Minibinder variants against an NlpC/P60 domain-containing protein

Target, an NlpC/P60 domain-containing protein: MTQTEFINLMIGKPWVNRADTVDAVDCYGLVKLYKQIVEGVELPQATGYKEGFAFDGIWRRETKRTWWQIGTWTNGAMVTFYDQSMKPMHIGICVGNQQVLHARGNEANGGKVEIHSISALSKAYKAVSFHEVING

Starting binder: SKELKKLMLEVVSKVEDVLDNAPEEKISSAANDLFSDFFREENIKFKVEDAKEIKVIEDLEVIQLEVDSGKYDKKEIKRKLKKTRKLIKKLN

Co-folded model of the target and the binder:
């Protein structure tokens, strides 16, 4: 499936905590699904993800094991957004021309898969970082 | 495009109505839904390459993210929407 076909399939899909299917995703579930369907990269199940562990702990473990940091927006990279305390709060996939495909949501309000410019998202958060899959 | 300009004006007007008329606890979710519907349609139906249209889209994205954060001033959001409406009216 092409990146464009994946975007058209996934935009508007509901945010569901710990979901990782074409019917529903959370922020990490969308990133994993993108790598699998668009890039053919099978990622190991993130430790603690299905057990409901806090996102920041899962993210710290995965960025030491499965992902490595790169310097800039790169098509197909994972982007991470940080709060004022430099806690990782949200992630998405770099797509198109300087855009991010991401599932924004929370347990209280739900959410859905959306696409936004990296420019707009960078103004909403303290900092950003980018990662690619190790050996991906 | 003329159709995109119409959709931009519509989402601005609908969000202004939410700010004025919706219960305080529902403003963020209602406004976010309106913006999300607009960006979904815009991204699927339009290939936006015009710099002025891109600027308007980015301004609307920033407004959406501010309202969604829950840490916003209603008067400031209305001011930004009014400014954005003026920019939209200048599009071709």
């Amino acid at each position: 499936m092409t990146q464009t076909e994946f975007i058209n399939l996934m935009i508007g899909k509901p945010w569901v905590n710990r979901a990782d299917t074409v019917d529903a995703v959370d922020c990490y579930g969308l990133v994993k699904l993108y790598k699998q369907i668009v890039e053919g990269v099978e990622l190991p199940q993130a430790t603690g993800y299905k057990e409901g562990f806090a996102f920041d702990g899962i993210w710290r473990r995965e960025t030491k094991r499965t992902w490595w940091q790169i310097g800039t927006w790169t098509n197909g990279a994972m982007v991470t957004f940080y709060d004022q305390s430099m806690k990782p709060m949200h992630i998405g996939i770099c797509v198109g021309n300087q855009q991010v495909l991401h599932a924004r949501g929370n347990e209280a309000n739900g959410g859905k898969v959306e696409i936004h410019s990296i420019s707009a998202l960078s103004k909403a958060y303290k900092a950003v970082s980018f990662h690619e899959v190790i050996n991906g | 495009s003329k159709e995109l300009k119409k959709l931009m004006l519509e989402v601005v007007s609908k969000v202004e109505d939410v700010l004025d008329n919706a219960p305080e606890e529902k403003i963020s979710s209602a406004a976010n839904d309106l913006f999300s519907d607009f960006f979904r349609e815009e991204n699927i139906k339009f290939k936006v390459e015009d710099a002025k249209e891109i600027k308007v889209i980015e301004d609307l994205e920033v407004i959406q993210l501010e309202v969604d954060s829950g840490k916003y001033d209603k008067k400031e959001i209305k001011r930004k929407l009014k400014k954005t409406r003026k920019l939209i009216k200048k599009l071709n």

All structures and binding outcomes described here were computed, and none was measured in an assay.

The first mutant modeled was E58Y/V62L, and it appeared to impair binding relative to the start. In the binder's helix 3, E58 had grazed target S117, S119 and A120, while V62 rested on A120. The mutant could not be placed reliably on the target. Extra bulk may have crowded this patch, but neither mutation could be blamed individually. The start remained the incumbent.

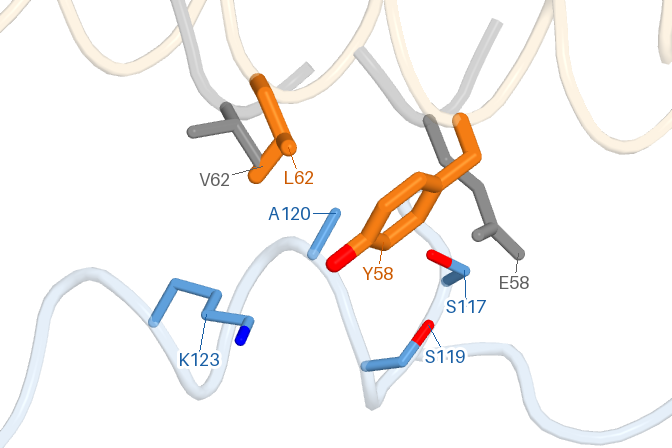
Binder E58Y/V62L near target S117, S119, A120 and K123, with old side chains gray, new ones orange and target residues blue. These views use one predicted model apiece and draw its polar contacts as dashes; the description keeps to bonds found in a majority of the models.

The N43V/E61Q variant was likely to bind far more avidly than the incumbent. In helix 2, binder N43 had lain against target I115, and valine brushed target I7, I11 and I115, a nonpolar patch plausibly better suited to it. In helix 3, Q61 kept the glutamate's contact with target H116 and its hydrogen bonds to the S117 backbone and side chain, but shed the charge and the A120 contact. Binder E58 and L65 also settled against target S117 and H116, respectively. This mutant alone could not divide the credit, and both mutations were carried forward.

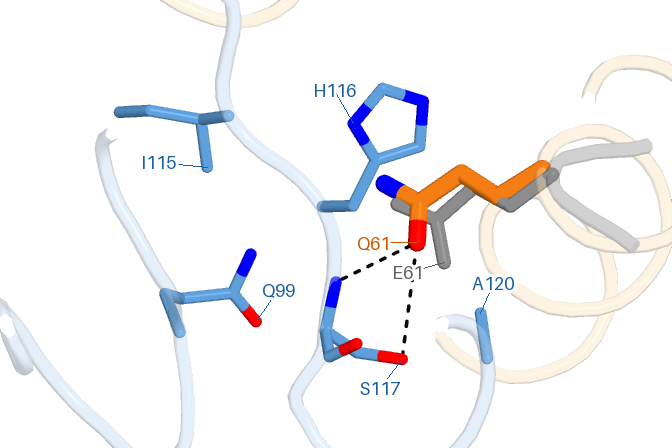
Binder E61Q with target Q99, I115, H116, S117 and A120.

It seemed that N32D left predicted affinity about where it was. Binder N32, in helix 2, had hydrogen-bonded to target R104. Aspartate made this a salt bridge but also brought a negative charge close to target E114, so attraction and repulsion may have canceled. N32 was retained.

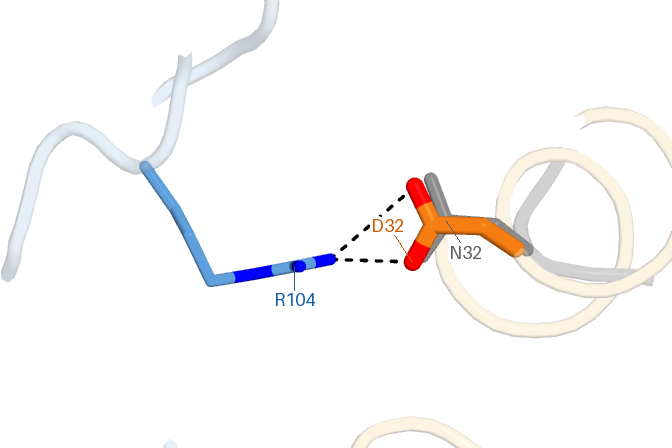
Binder N32D beside target R104.

Q61T: a far worse binder, by prediction. The incumbent's Q61 had leaned on target H116 and hydrogen-bonded to S117, whereas the mutant gave no trustworthy complex. Threonine is polar too, but its short, branched side chain probably could not reach the same partners. The incumbent stood.

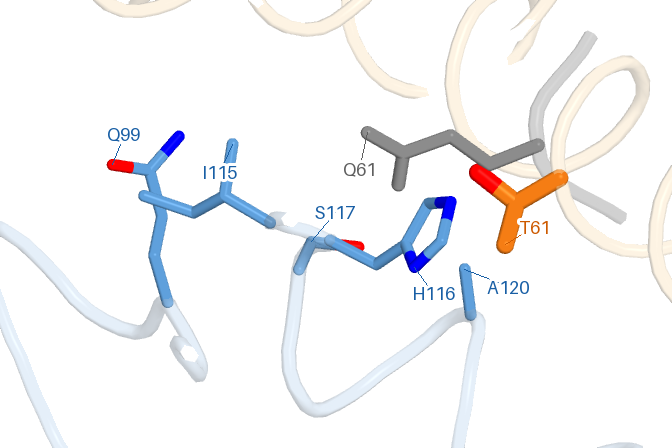
Binder Q61T with target Q99, I115, H116, S117 and A120.

N32Q/S36N was flagged for a possible large loss of predicted affinity. On helix 2, binder N32 and S36 had hydrogen-bonded to target R104 and E114, respectively. No dependable binding mode emerged with the two longer side chains. They may have upset the spacing of those bonds, though their effects were not separated, and neither was kept.

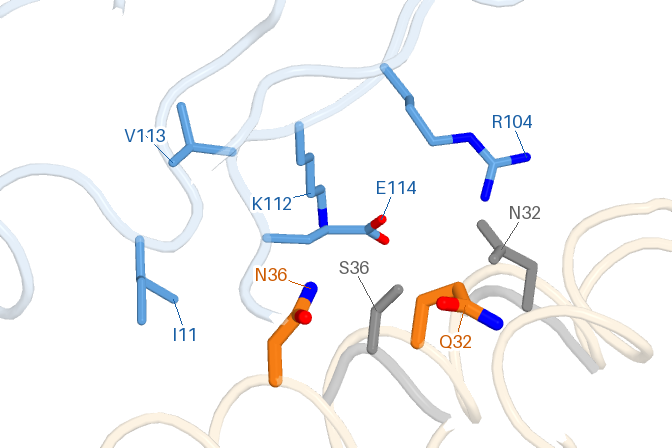
Binder N32Q/S36N with target I11, R104, K112, V113 and E114.

Modeled next was N32E/Q61L, which appeared to impair binding severely. It replaced the binder's hydrogen-bond partners for target R104 and S117, and the resulting arrangement was too uncertain to read. A leucine side chain cannot hydrogen-bond, and glutamate may have been repelled by target E114. Either could have contributed, and the pair was dropped.

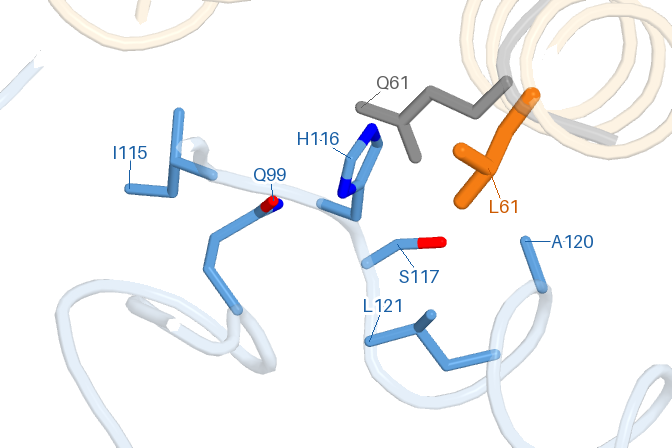
Binder Q61L with target Q99, I115, H116, S117, A120 and L121.

The L65Y variant was expected to bind far less avidly than the incumbent. Binder L65, in helix 3, had nestled among target R104, H116, A120 and L121, and the mutant found no convincing placement. That enclosed site probably lacked room for a larger ring with a polar tip. Leucine stayed.

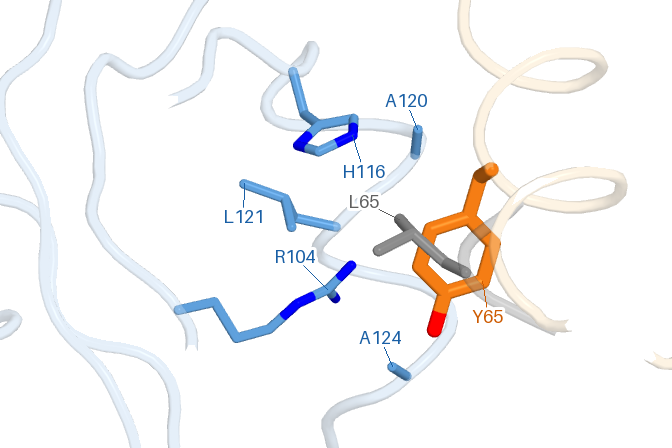
Binder L65Y with target R104, H116, A120, L121 and A124.

V62W seemed to leave computed affinity much lower. Binder V62 had sat against target A120, and with tryptophan the complex became uncertain. Helix 3 may pass too close to the target here for a large side chain, a reading consistent with the earlier mutant containing V62L. Valine was retained.

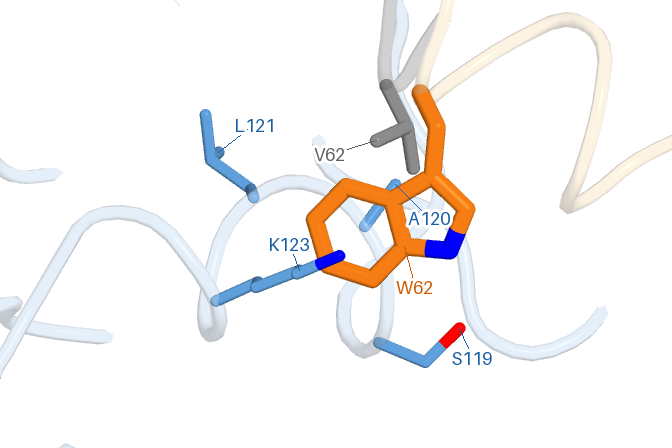
Binder V62W with target S119, A120, L121 and K123.

R40M: a worse predicted binder. In helix 2, R40 had lain against target I11, whereas methionine lay against target K112 instead. Binder L65 picked up target A124, but losing the hydrophobic contact with I11 may have mattered more. The incumbent was unchanged.

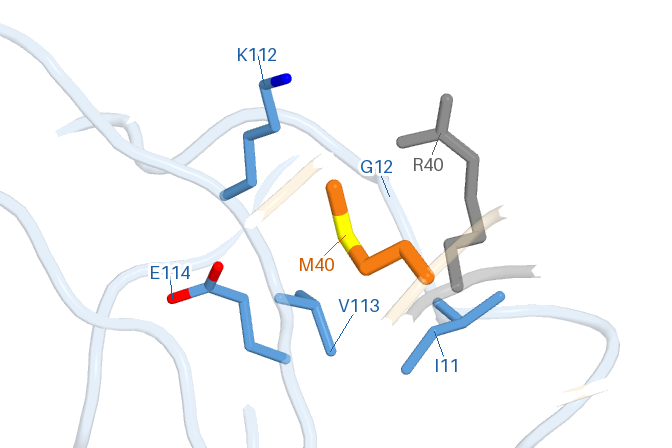
Binder R40M with target I11, G12, K112, V113 and E114.

S29V drew a flag for a possible gain in predicted affinity. Binder S29, in helix 2, had made no lasting contact, while valine just reached target N109. A little added surface at the edge of the site may have helped, although so light a touch explained the gain only weakly. The mutant became the incumbent.

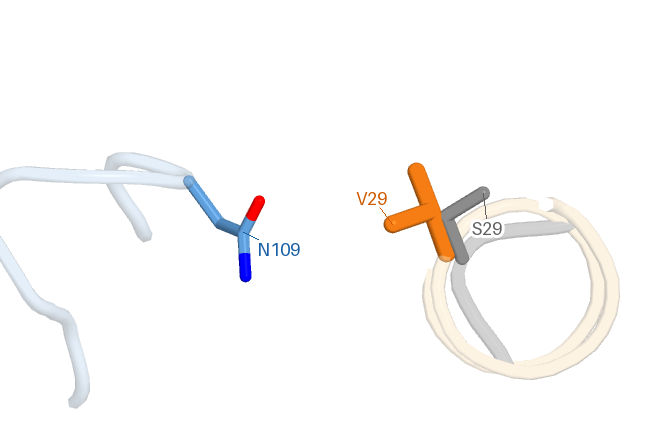
Binder S29V beside target N109.

The mutant modeled here was I44L/K47L, and it appeared to weaken binding greatly. Leucine at binder position 44, in helix 2, still met target I11, while loop position 47 lost its faint contact with target T4. The hydrogen bond that the incumbent's R40 made to the target I11 backbone also disappeared. A changed side-chain shape may have shifted the helix, but these modest differences did not fully explain the drop. Neither mutation was kept.

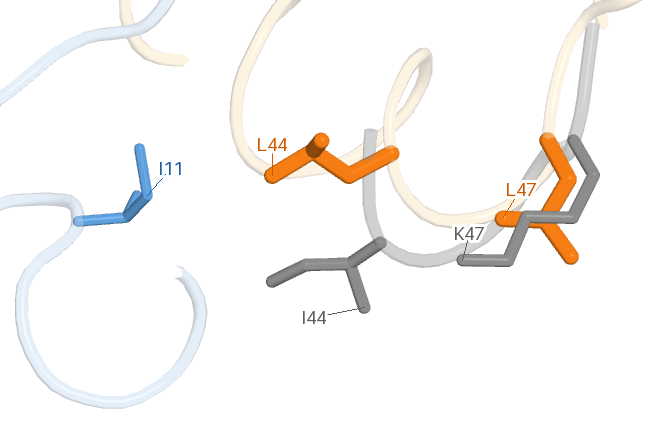
Binder I44L/K47L with target I11, the old binder laid onto the new pose.

The I44P variant was predicted to bind far less avidly than the incumbent. Proline lost the isoleucine's contact with target I11. Binder V43 also left I11, and R40 lost its hydrogen bond there and approached the like-charged target K112. Binder V29 and V62 gained packing against target N109 and K123, respectively. Proline probably distorted helix 2 and loosened its hold around I11, and I44 stayed.

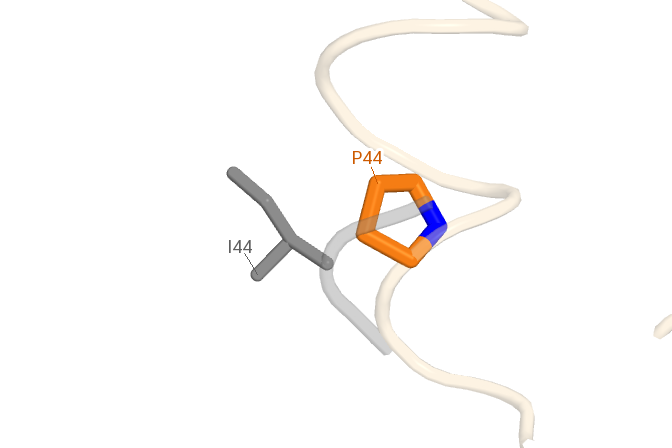
Binder I44P, the old binder laid onto the new pose, with no target residue near enough to draw.

R40I seemed to leave predicted affinity higher. Arginine had touched target I11 and hydrogen-bonded to its backbone. Isoleucine gave up that bond but covered target I11, G12 and K112 together. Methionine had also removed the positive charge, though in an earlier incumbent, so the benefit more plausibly came from a branched shape that held on to I11. R40I was carried forward.

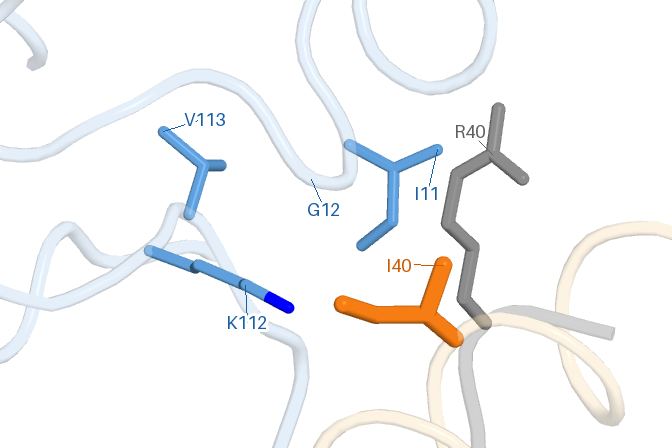
Binder R40I with target I11, G12, K112 and V113.

E58Q: a worse binder in the prediction. Both side chains rested on target S117 from helix 3, so the contacts did not explain the difference. The negative charge may have contributed at longer range or within the binder. E58 was retained.

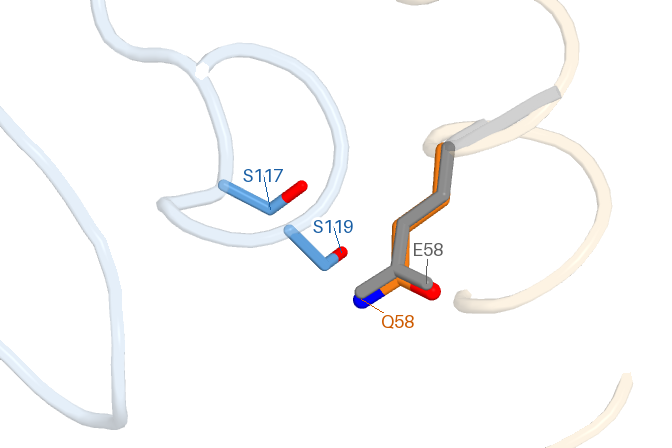
Binder E58Q with target S117 and S119.

F39N/Q61E was flagged as possibly making no difference to predicted affinity. In helix 2, F39 had only skimmed target E114, while asparagine sat against it and hydrogen-bonded to the target I115 backbone. Binder E61 preserved the glutamine's contacts with target H116 and S117, but binder L65 lost H116. The mutations could have been individually neutral or mutually offsetting, and the incumbent stood.

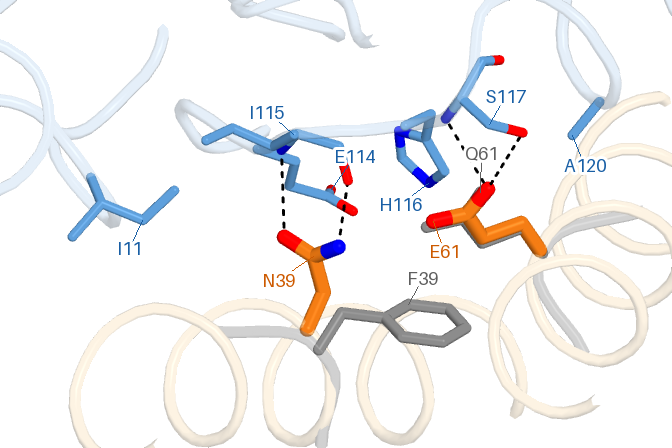
Binder F39N/Q61E with target I11, E114, I115, H116, S117 and A120.

Q61E was modeled alone, and it appeared to impair binding sharply. Glutamate kept the hydrogen bonds to target S117 and touched H116 and A120, yet binder I40, V43 and L65 lost their contacts with target G12, I115 and H116, respectively. A partly buried charge may have unsettled the whole interface. The result implied that F39N had compensated in the preceding mutant, and that E61Q had contributed to the gain from N43V/E61Q. Glutamine stayed.

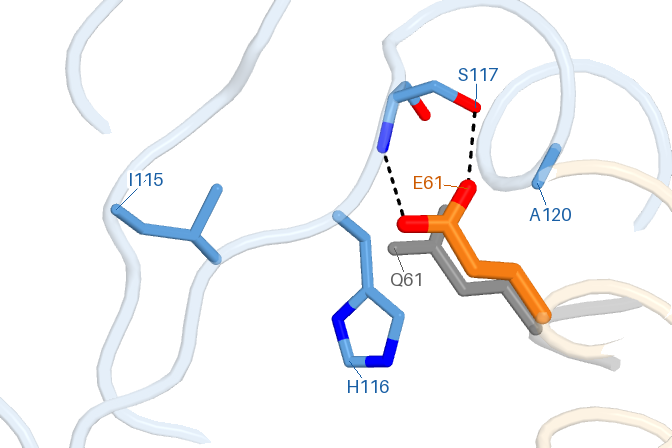
Binder Q61E with target I115, H116, S117 and A120.

The best design overall carried S29V/R40I/N43V/E61Q. It was predicted to bind far better than the start, and its interface was modeled with confidence.

Final binder: SKELKKLMLEVVSKVEDVLDNAPEEKISVAANDLFSDFFIEEVIKFKVEDAKEIKVIEDLQVIQLEVDSGKYDKKEIKRKLKKTRKLIKKLN

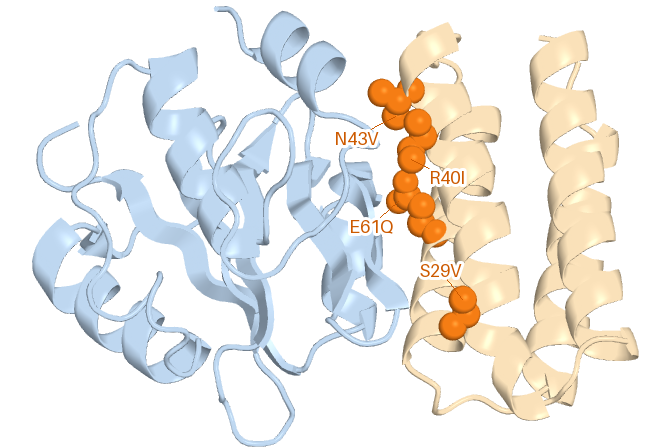
The final complex, with the target pale blue, the binder pale orange and side chains that differ from the start as orange spheres.

On binder helix 2, the predictions favored branched hydrophobic side chains around target I11 and I115, supplied by I40, V43 and I44, together with V29 against target N109. Between them lay polar links from binder N32, S36 and D37 to target R104, E114 and K112, respectively, though D37 was never varied. Asparagine at binder position 39 looked useful for reaching the target backbone but was not tried alone.

On binder helix 3, the predictions favored a neutral amide long enough to reach target S117 at position 61, glutamate at 58, a small valine at 62 and leucine at 65. Binder Q64 hydrogen-bonded to target E114 and H116, and binder D68 paired with target R104, both untested by mutation. The predictions disfavored large aromatics at binder positions 62 and 65, glutamate or threonine at 61, glutamine at 58, methionine at 40 and proline at 44. Lengthening 32 and 36 together also fared poorly, as did paired leucines at 44 and 47.